Substitutions in a nanobody designed against YafO

The target was YafO, an mRNA interferase toxin from Escherichia coli, and the starting design was a nanobody that had no well-defined position on it. All structures and binding outcomes here came from predictions of the interface, and none was checked by experiment.

Target sequence: MRVFKTKLIRLQLTAEELDALTADFISYKRDGVLPDIFGRDALYDDSFTWPLIKFERVAHIHLANENNPFPPQLRQFSRTNDEAHLVYCQGAFDEQAWLLIAILKPEPHKLARDNNQMHKIGKMAEAFRMRF

Starting nanobody: DVQLVESGGGLVQPGGSLRLSCAASGFTISPYRMGWFRQAPGKEREFIGAINGDGGSTFYAVSVKGRFTISRDNSKNTLYLQMNSLRPEDTAVYYCAATYYSYVSSNSPSGYWGQGTLVTVSS

Structure prediction before any mutation:
């Protein structure tokens, strides 16, 4: 199982934060163990979802839990009960390949309706899923 | 009853050309993203290139860009790989793959794979 990261998420998180998130993501997808900081996991699939996001099967995991905060280097994500969303996709040809794309915060539902930002996210998913 | 079958592999000299075909049955390729991969003995599978279901967008691995061309003929339900300027390092089993590109069929898995066709580039 391989977990790739976009330049965008690498700019949003420190290396330590991203490593911790990646370990939690691997534990979740490979082993089915739901980390304390992960909530609802779903495809973007409502009437407002940008077409490229639906087309490339981009998904999100709700992040936030004041009772189980991120490690100190990720603590800013644990400060809101409205959470952040981890935006990700799986490979199209390779089910063992995964791409972590971005963190949407502090208003992840509002940000997911920003068509310009979501188009850019969709293009990152498309580029990955053409190869994987 | 879904099947992808590669053909056109064989022995070719360096600098030569081959055209591979991938015939699909049990489904229509038109909404699918189609790709070519290869695997040399003792190595991991390598991505070669892909073509989207809209018939326009292609993407190639750096190692083959400019030498290999992917095309599709939806009326024949077939994917092609034209390989030019072949080198010994292109020796591998070549696989085609299909993954669902359109949202209409929402639960498609990572896709269908062919059995492969051997290409040997040797003097």
């Amino acid at each position: 199982m391989r977990v790739f990261k976009t330049k965008l998420i690498r700019l949003q998180l420190t290396a330590e934060e991203l490593d911790a998130l990646t370990a939690d993501f691997i534990s979740y997808k490979r082993d089915g163990v739901l980390p304390d900081i992960f909530g609802r996991d779903a495809l973007y699939d409502d009437s407002f979802t940008w077409p490229l996001i639906k087309f490339e099967r981009v998904a999100h995991i709700h992040l936030a839990n004041e009772n189980n905060p991120f490690p100190p280097q990720l603590r800013q994500f644990s400060r809101t009960n409205d959470e952040a969303h981890l935006v990700y996709c799986q490979g199209a040809f390779d089910e063992q390949a995964w791409l972590l794309i971005a963190i949407l915060k502090p208003e992840p539902h509002k940000l997911a309706r920003d068509n310009n930002q979501m188009h850019k996210i969709g293009k990152m998913a498309e580029a990955f899923r053409m190869r994987f | 009853d879904v099947q992808l079958v590669e053909s056109g592999g064989g022995l070719v000299q360096p600098g030569g050309s081959l055209r591979l075909s991938c015939a699909a049955s049990g489904f229509t390729i038109s909404p699918y993203r189609m790709g070519w991969f290869r695997q040399a003995p003792g190595k991991e599978r390598e991505f070669i290139g892909a073509i989207n279901g809209d018939g326009g967008s292609t993407f190639y691995a750096v190692s083959v860009k400019g030498r290999f061309t992917i095309s599709r003929d939806n009326s024949k339900n077939t994917l092609y790989l034209q390989m030019n300027s072949l080198r010994p390092e292109d020796t591998a089993v070549y696989y085609c793959a299909a993954t669902y590109y359109s949202y209409v069929s929402s639960n498609s898995p990572s896709g269908y794979w062919g059995q492969g066709t051997l290409v040997t580039v040797s003097s």

Numbering is sequential along each chain, not by an antibody scheme, and residues belong to the nanobody unless assigned to YafO. Each variant was compared with its parent sequence, the best design up to that point.

The first variant combined Asn52Gly in CDR2 with Thr99Ser and Tyr103Lys in CDR3, where the original residues had no assignable contacts. It was predicted to bind more weakly and was dropped. Its placement was also uncertain, leaving the decline unexplained.

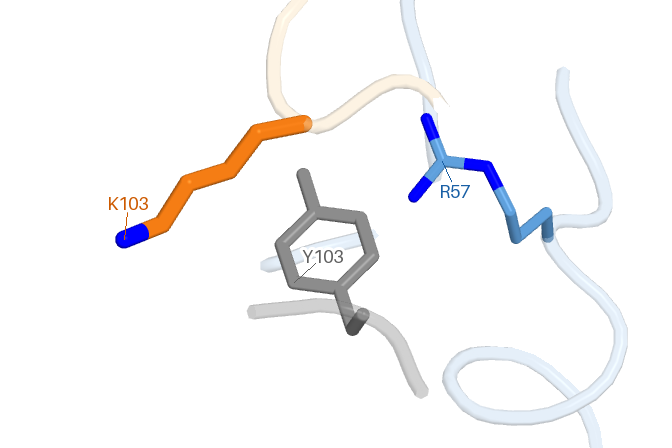
Tyr103Lys near YafO Arg57, with the parent overlaid on the variant's pose, the old side chain gray, the new one orange and the target blue. Throughout, dashed lines are the polar contacts of just the one model drawn; the text goes by what most predictions agree on, which may be fewer bonds.

Asn107Gln lengthened a CDR3 amide that had no established partner. Predicted affinity was essentially unchanged, and the parent sequence stayed. The nanobody could now be placed, but Gln107 only grazed YafO Arg57, probably too lightly to matter.

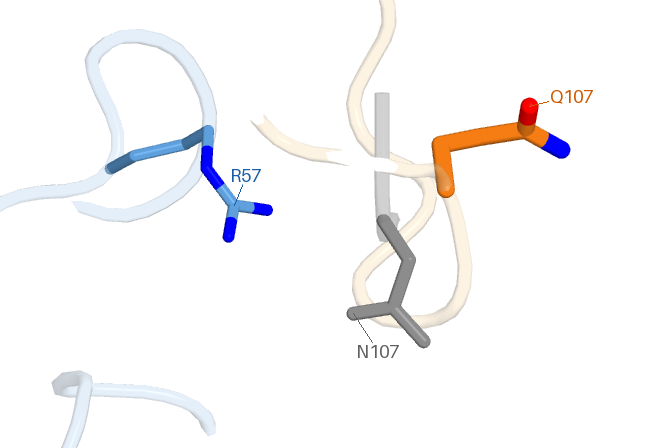
Asn107Gln beside YafO Arg57.

Ala97Ile enlarged a residue at the base of CDR3 whose contacts were still undefined. It was predicted to diminish binding and was set aside. No reliable pose emerged, so crowding by the branched side chain was only a possibility.

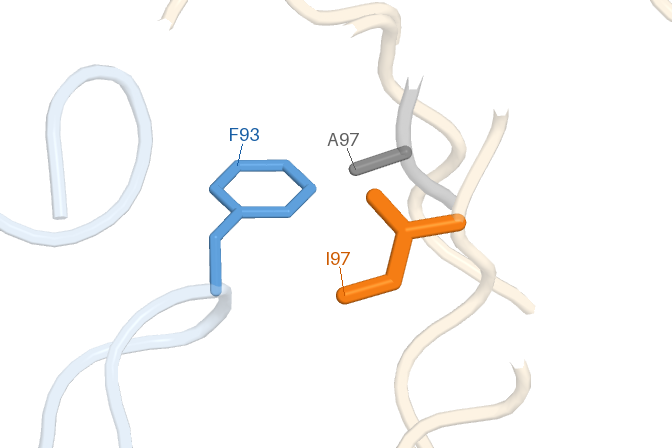
Ala97Ile beside YafO Phe93.

Arg33Asp and Gly35Met in CDR1 were tried with Thr99Glu in CDR3, again without known parent contacts. Predicted affinity was lower, and none was kept. Without a trustworthy pose, the added negative charge could not be told apart from the added bulk as a cause.

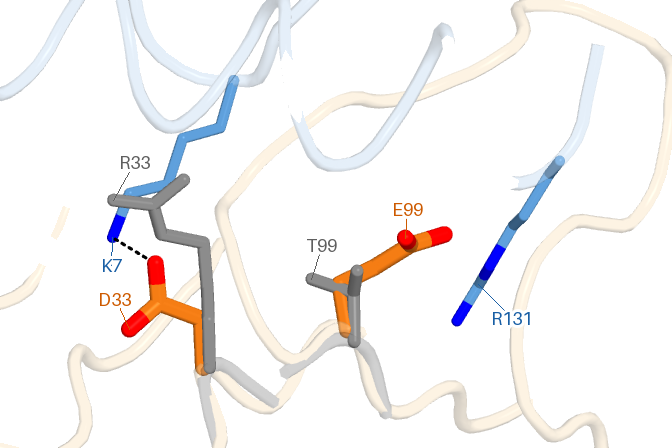
Overlay of Arg33Asp and Thr99Glu with YafO Lys7 and Arg131.

Arg33His, Thr58Leu and Thr99Val altered each CDR of the same unplaced parent. This variant was predicted to bind more weakly and was discarded. It also lacked a settled position, so contacts offered no explanation.

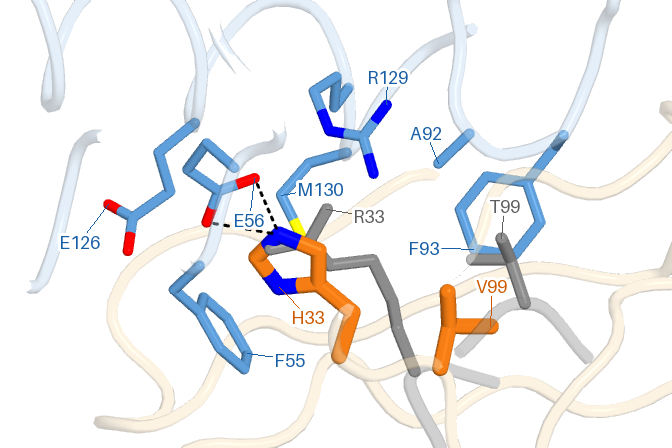
Arg33His and Thr99Val among YafO residues including Glu56, Phe93 and Met130.

Tyr103Arg and Ser105Asn put a positive charge and an amide into CDR3, replacing residues with no defined partners. The pair was predicted to boost binding and entered the parent sequence. The nanobody now had a definite pose, although Arg103 merely brushed YafO Arg57 and Asn105 made no lasting contact. The benefit may have come indirectly through loop shape, and neither substitution could be credited alone.

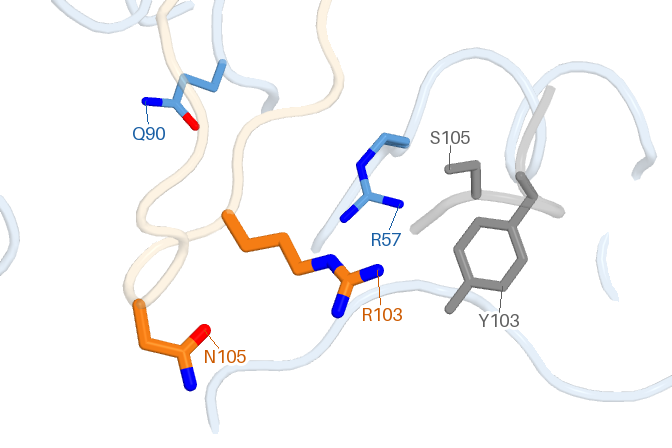
Overlay of Tyr103Arg and Ser105Asn with YafO Arg57 and Gln90.

Ala50Val enlarged a CDR2 residue that rested against Met130, in a YafO helix. Predicted affinity was far lower, and alanine stayed. The defined pose disappeared, suggesting that this snug hydrophobic contact had room for a methyl group but not a branched side chain.

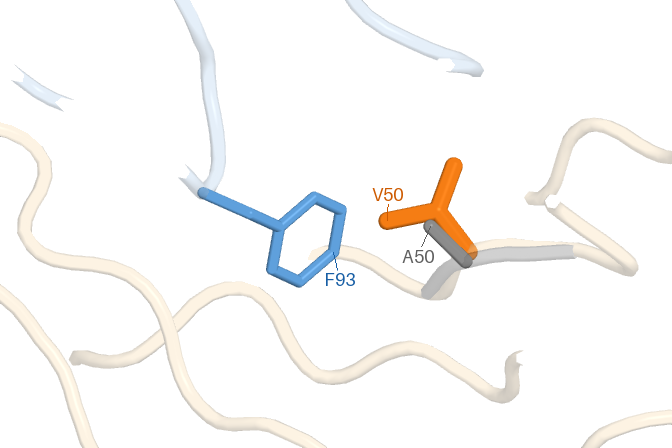
Overlay of Ala50Val with YafO Phe93.

Ser102Asp, Val104Tyr and Ser110Tyr came together in CDR3. Ser102 had skimmed YafO Arg57, Val104 had no regular partner, and Ser110 had lain against YafO Glu95. The set was predicted to destabilize the complex and was dropped. Placement became uncertain, and the loss could not be traced to any one substitution.

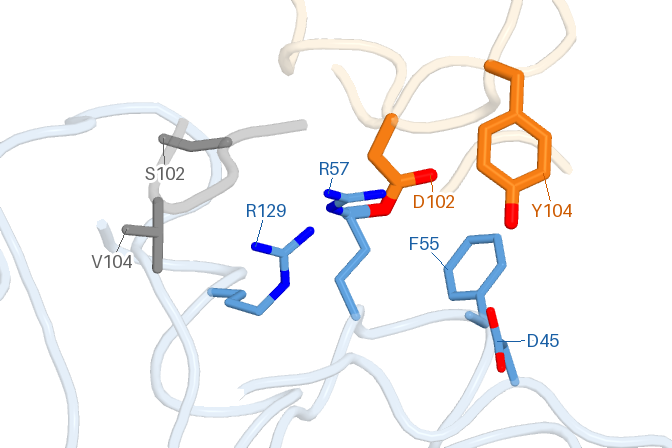
Overlay of Ser102Asp and Val104Tyr with YafO Asp45, Phe55, Arg57 and Arg129.

Arg33Phe and Gly35Asn changed CDR1. Arg33 had formed a salt bridge with YafO Glu56, packed against YafO Phe93 and Met130, and hydrogen-bonded to the backbone of YafO Arg129 despite their like charges. Gly35 had lightly touched YafO Phe93. The variant was predicted to bind far more weakly and was rejected. No clear pose survived, plausibly because of the lost arginine interactions, crowding at position 35, or both.

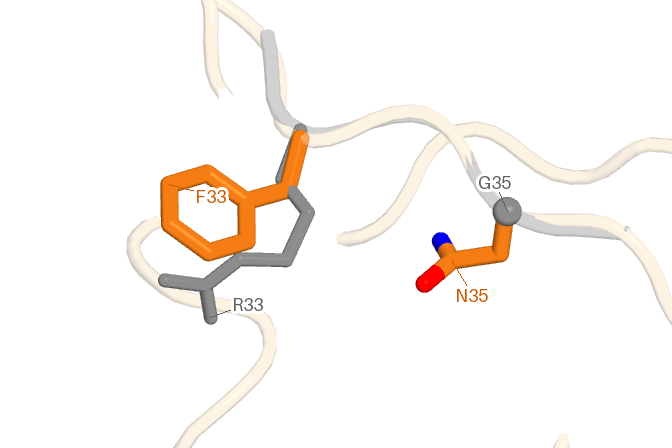
Overlay of Arg33Phe and Gly35Asn, with no YafO residue close enough to draw.

Thr99Ala, Tyr100Asp and Val104Tyr followed in CDR3. Thr99 had packed against YafO Phe93, Tyr100 had grazed YafO Arg129, and Val104 had no consistent contact. Predicted affinity was higher, and all three were carried forward. Ala99 sat against YafO Ala92 and Phe93, Asp100 brushed YafO Ala92, and Tyr104 reached the YafO strand residues Leu43 and Ala59. The backbone of Tyr101 also gained a hydrogen bond to YafO Arg57. A closer fit at position 99 or the new aromatic packing might have helped, but this variant did not separate them.

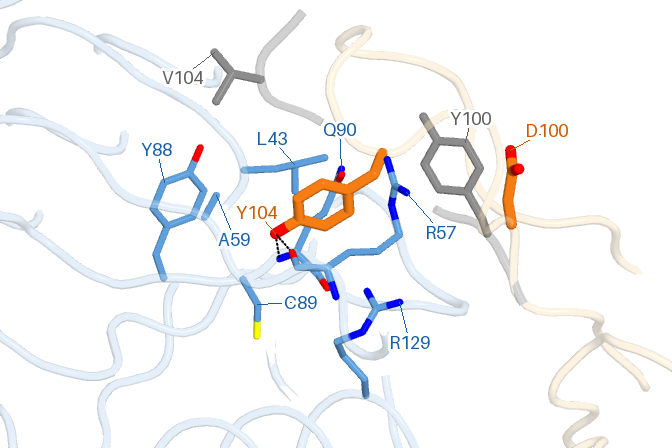
Overlay of Val104Tyr and Tyr100Asp with YafO residues including Leu43, Arg57, Ala59 and Arg129.

Ala99Thr restored threonine alone, where alanine had contacted YafO Ala92 and Phe93. It was predicted to diminish binding, so alanine remained. Threonine kept both contacts and added a hydrogen bond to the backbone of YafO Ala92, but the pose shifted. Ala50 lost YafO Phe93, Tyr101 lost its bond to YafO Arg57, and Tyr104 moved from YafO Leu43 toward YafO Lys54 and Phe55. The smaller residue apparently let the whole nanobody seat better, outweighing a local hydrogen bond.

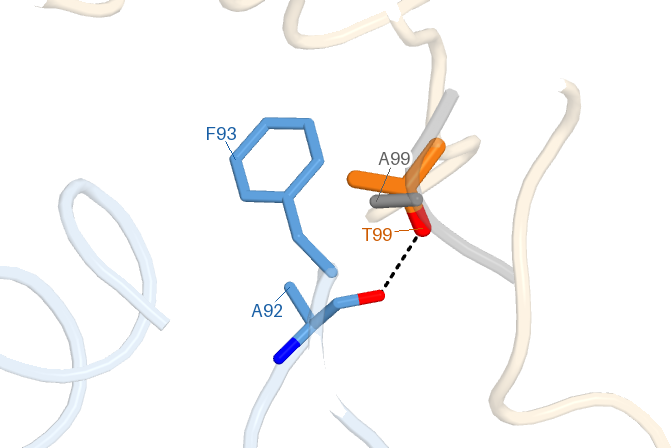
Ala99Thr beside YafO Ala92 and Phe93.

Gly111Ala added a methyl group late in CDR3, where glycine had scarcely reached YafO Ala92 and Phe93. The variant was predicted to bind far more tightly and became the parent sequence. Ala111 packed against YafO Phe93, and neighbouring Ser110 gained a hydrogen bond to the backbone of YafO Ala92. The methyl probably filled a gap beside the ring, and replacing a flexible glycine may also have steadied the loop.

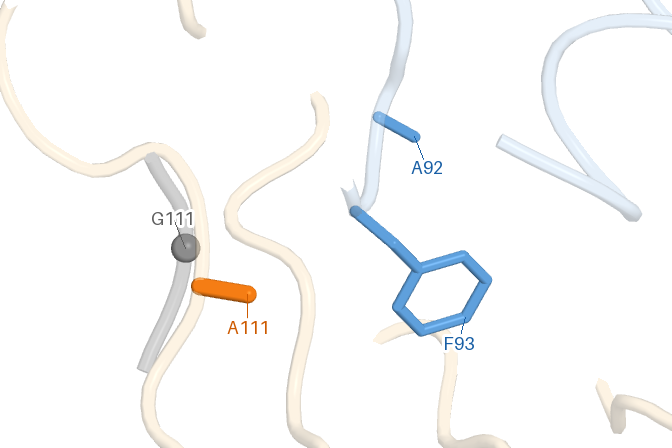
Gly111Ala beside YafO Ala92 and Phe93.

Arg33Phe was next made alone, replacing the arginine that engaged YafO Glu56, Phe93, Arg129 and Met130. Predicted affinity was much lower, and arginine was retained. The nanobody could no longer be placed reliably. Phenylalanine offers hydrophobic surface but neither a salt bridge nor a side-chain hydrogen bond, which probably explained the loss.

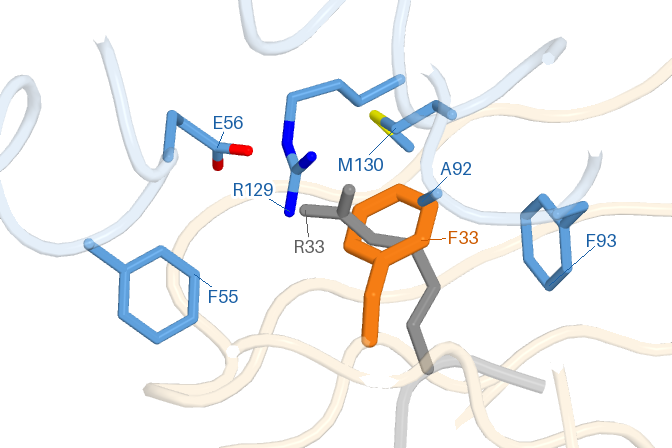
Arg33Phe among YafO residues including Glu56, Phe93, Arg129 and Met130.

Arg33Ile replaced the same arginine, together with Ser106Pro in CDR3, where the serine backbone had hydrogen-bonded to YafO Gln90. The pair was predicted to destabilize the complex greatly and was discarded. Ile33 packed against YafO Phe93, Glu126, Arg129 and Met130, while Pro106 had no persistent contact. The pose moved, taking framework Phe47 off YafO Met130 and Arg131. Packing again seemed a poor replacement for the salt bridge, although proline, which lacks a backbone NH, may have shared the blame.

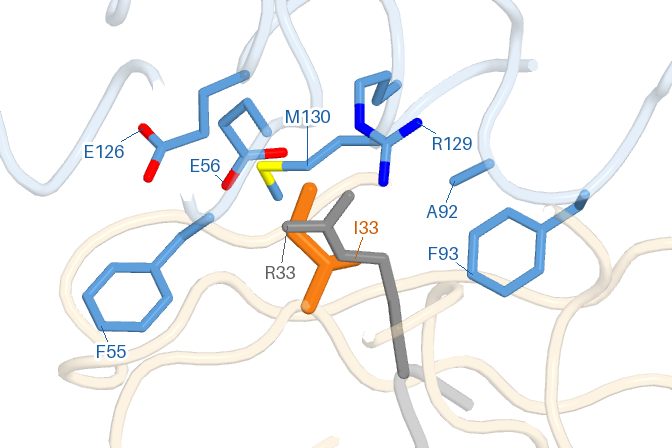
Arg33Ile among YafO residues including Glu56, Phe93, Glu126 and Met130.

Tyr104Met, Ser108Lys and Ser110Gln were combined in CDR3. Tyr104 had hydrogen-bonded to YafO Asp41 and Ala42 and packed against YafO Ala42, Leu43 and Ala59. Ser108 had brushed YafO Glu95, while Ser110 had bonded to that glutamate and the YafO backbone from Ala92 to Glu95. Predicted affinity held about level, and the parent sequence was kept. Met104 only grazed YafO Arg57 and Lys108 found no steady partner, but Gln110 hydrogen-bonded to YafO Gln90, Gly91 and Ala92. These bonds may have offset the losses, or the lost contacts may have mattered little.

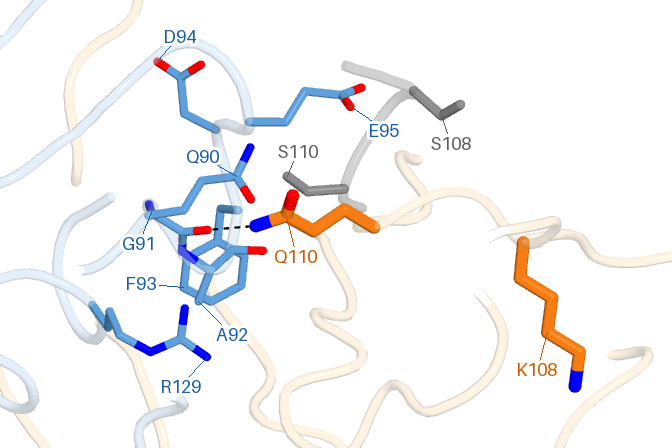
Ser110Gln and Ser108Lys with YafO Gln90 through Glu95 and Arg129.

Pro109Asn and Ser110Tyr replaced a proline that skimmed YafO Glu95 and the serine bonded along the same YafO loop. They were predicted to diminish binding and were not kept. Asn109 bonded to the backbone of YafO Gly91, but Tyr110 only packed against YafO Glu95, and the shifted pose cost Tyr104 its bonds to the YafO Asp41 side chain and Ala42 backbone. Both variants containing Ser110Tyr had now fared worse, suggesting that the ring fitted poorly, though it was never tested alone.

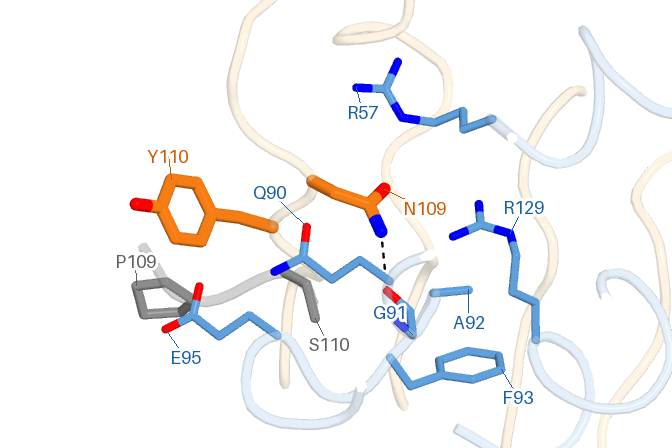
Ser110Tyr and Pro109Asn with YafO residues including Gly91, Ala92, Phe93 and Glu95.

Ser102Asp added a negative charge to a CDR3 residue whose backbone hydrogen-bonded to YafO Arg57. Predicted binding was about the same, and serine stayed. Asp102 preserved that bond, which needs no particular side chain, and formed no salt bridge. Elsewhere, Asp100 gained a backbone bond to YafO Ala92 while Ser110 lost bonds to the YafO loop, changes that may have cancelled.

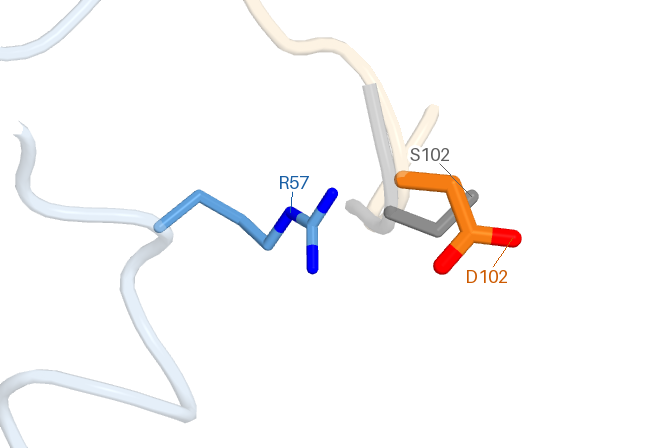
Ser102Asp beside YafO Arg57.

Tyr104Asp removed the aromatic side chain that contacted YafO Asp41, Ala42, Leu43 and Ala59. Predicted affinity hardly moved, and the parent sequence stood. Asp104 made no lasting contact, while Asp100 gained packing and a backbone bond with YafO Ala92. The tyrosine's contacts therefore seemed dispensable in this background, however extensive they looked.

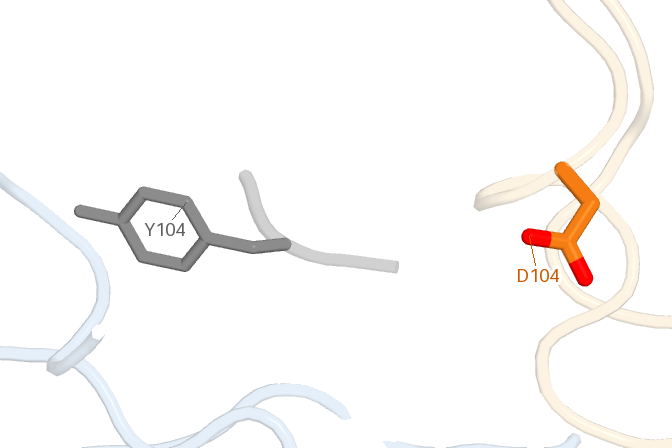
Overlay of Tyr104Asp, with no YafO residue close enough to draw.

Tyr101Ser, Tyr104Ser and Ala111Ile changed CDR3 residues that had packed, respectively, against YafO Phe55, the YafO strand patch around Leu43, and YafO Phe93. The variant was predicted to bind slightly more weakly and was dropped. Ser101 and Ser104 only brushed YafO Phe55 and Arg57, whereas Ile111 maintained the packing against YafO Phe93. The small decline suggested that position 111 could tolerate more bulk, but its cause was not isolated.

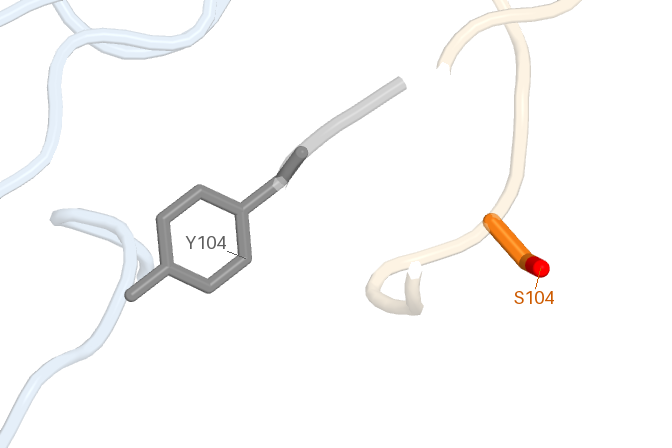
Overlay of Tyr104Ser, with no YafO residue near enough to be shown.

The best design overall was the parent sequence established by Gly111Ala, which also carried Thr99Ala, Tyr100Asp, Tyr103Arg, Val104Tyr and Ser105Asn. It was predicted to bind far more tightly than the start, with moderate confidence in the modelled interface.

Final nanobody: DVQLVESGGGLVQPGGSLRLSCAASGFTISPYRMGWFRQAPGKEREFIGAINGDGGSTFYAVSVKGRFTISRDNSKNTLYLQMNSLRPEDTAVYYCAAADYSRYNSNSPSAYWGQGTLVTVSS

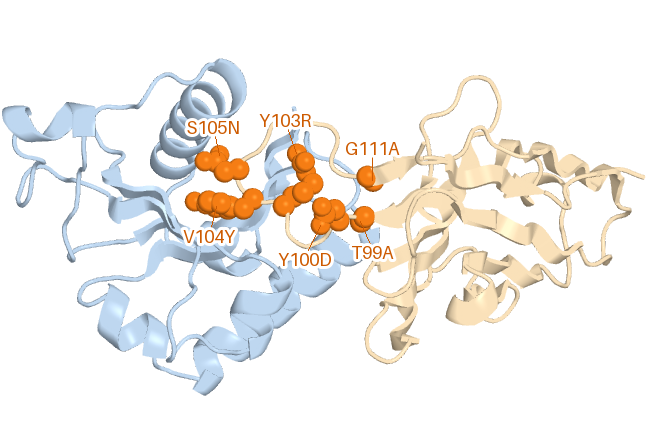
The final complex, with YafO pale blue, the nanobody pale orange and the side chains that differ from the start as orange spheres.

The predictions favored a binder that closely enclosed YafO Phe93 and Met130. Phe37, Ala50, Ala97, Ala99 and Ala111 surrounded the former, while Phe47, Ala50, Asn52 and Phe59 met the latter. Alanine was preferred to branched residues at positions 50, 97 and 99, and strongly preferred to glycine at 111. Position 33 called for arginine, which touched both hydrophobic residues and paired with YafO Glu56, and every variant that replaced it fared worse. A polar residue such as serine or glutamine at 110 suited the backbone of the YafO loop around Ala92, while positions 102 and 104 were more permissive. The predictions argued against trading the Arg33 salt bridge for hydrophobic packing, enlarging the alanines at 50, 97 and 99, and, less certainly, placing an aromatic ring at 110.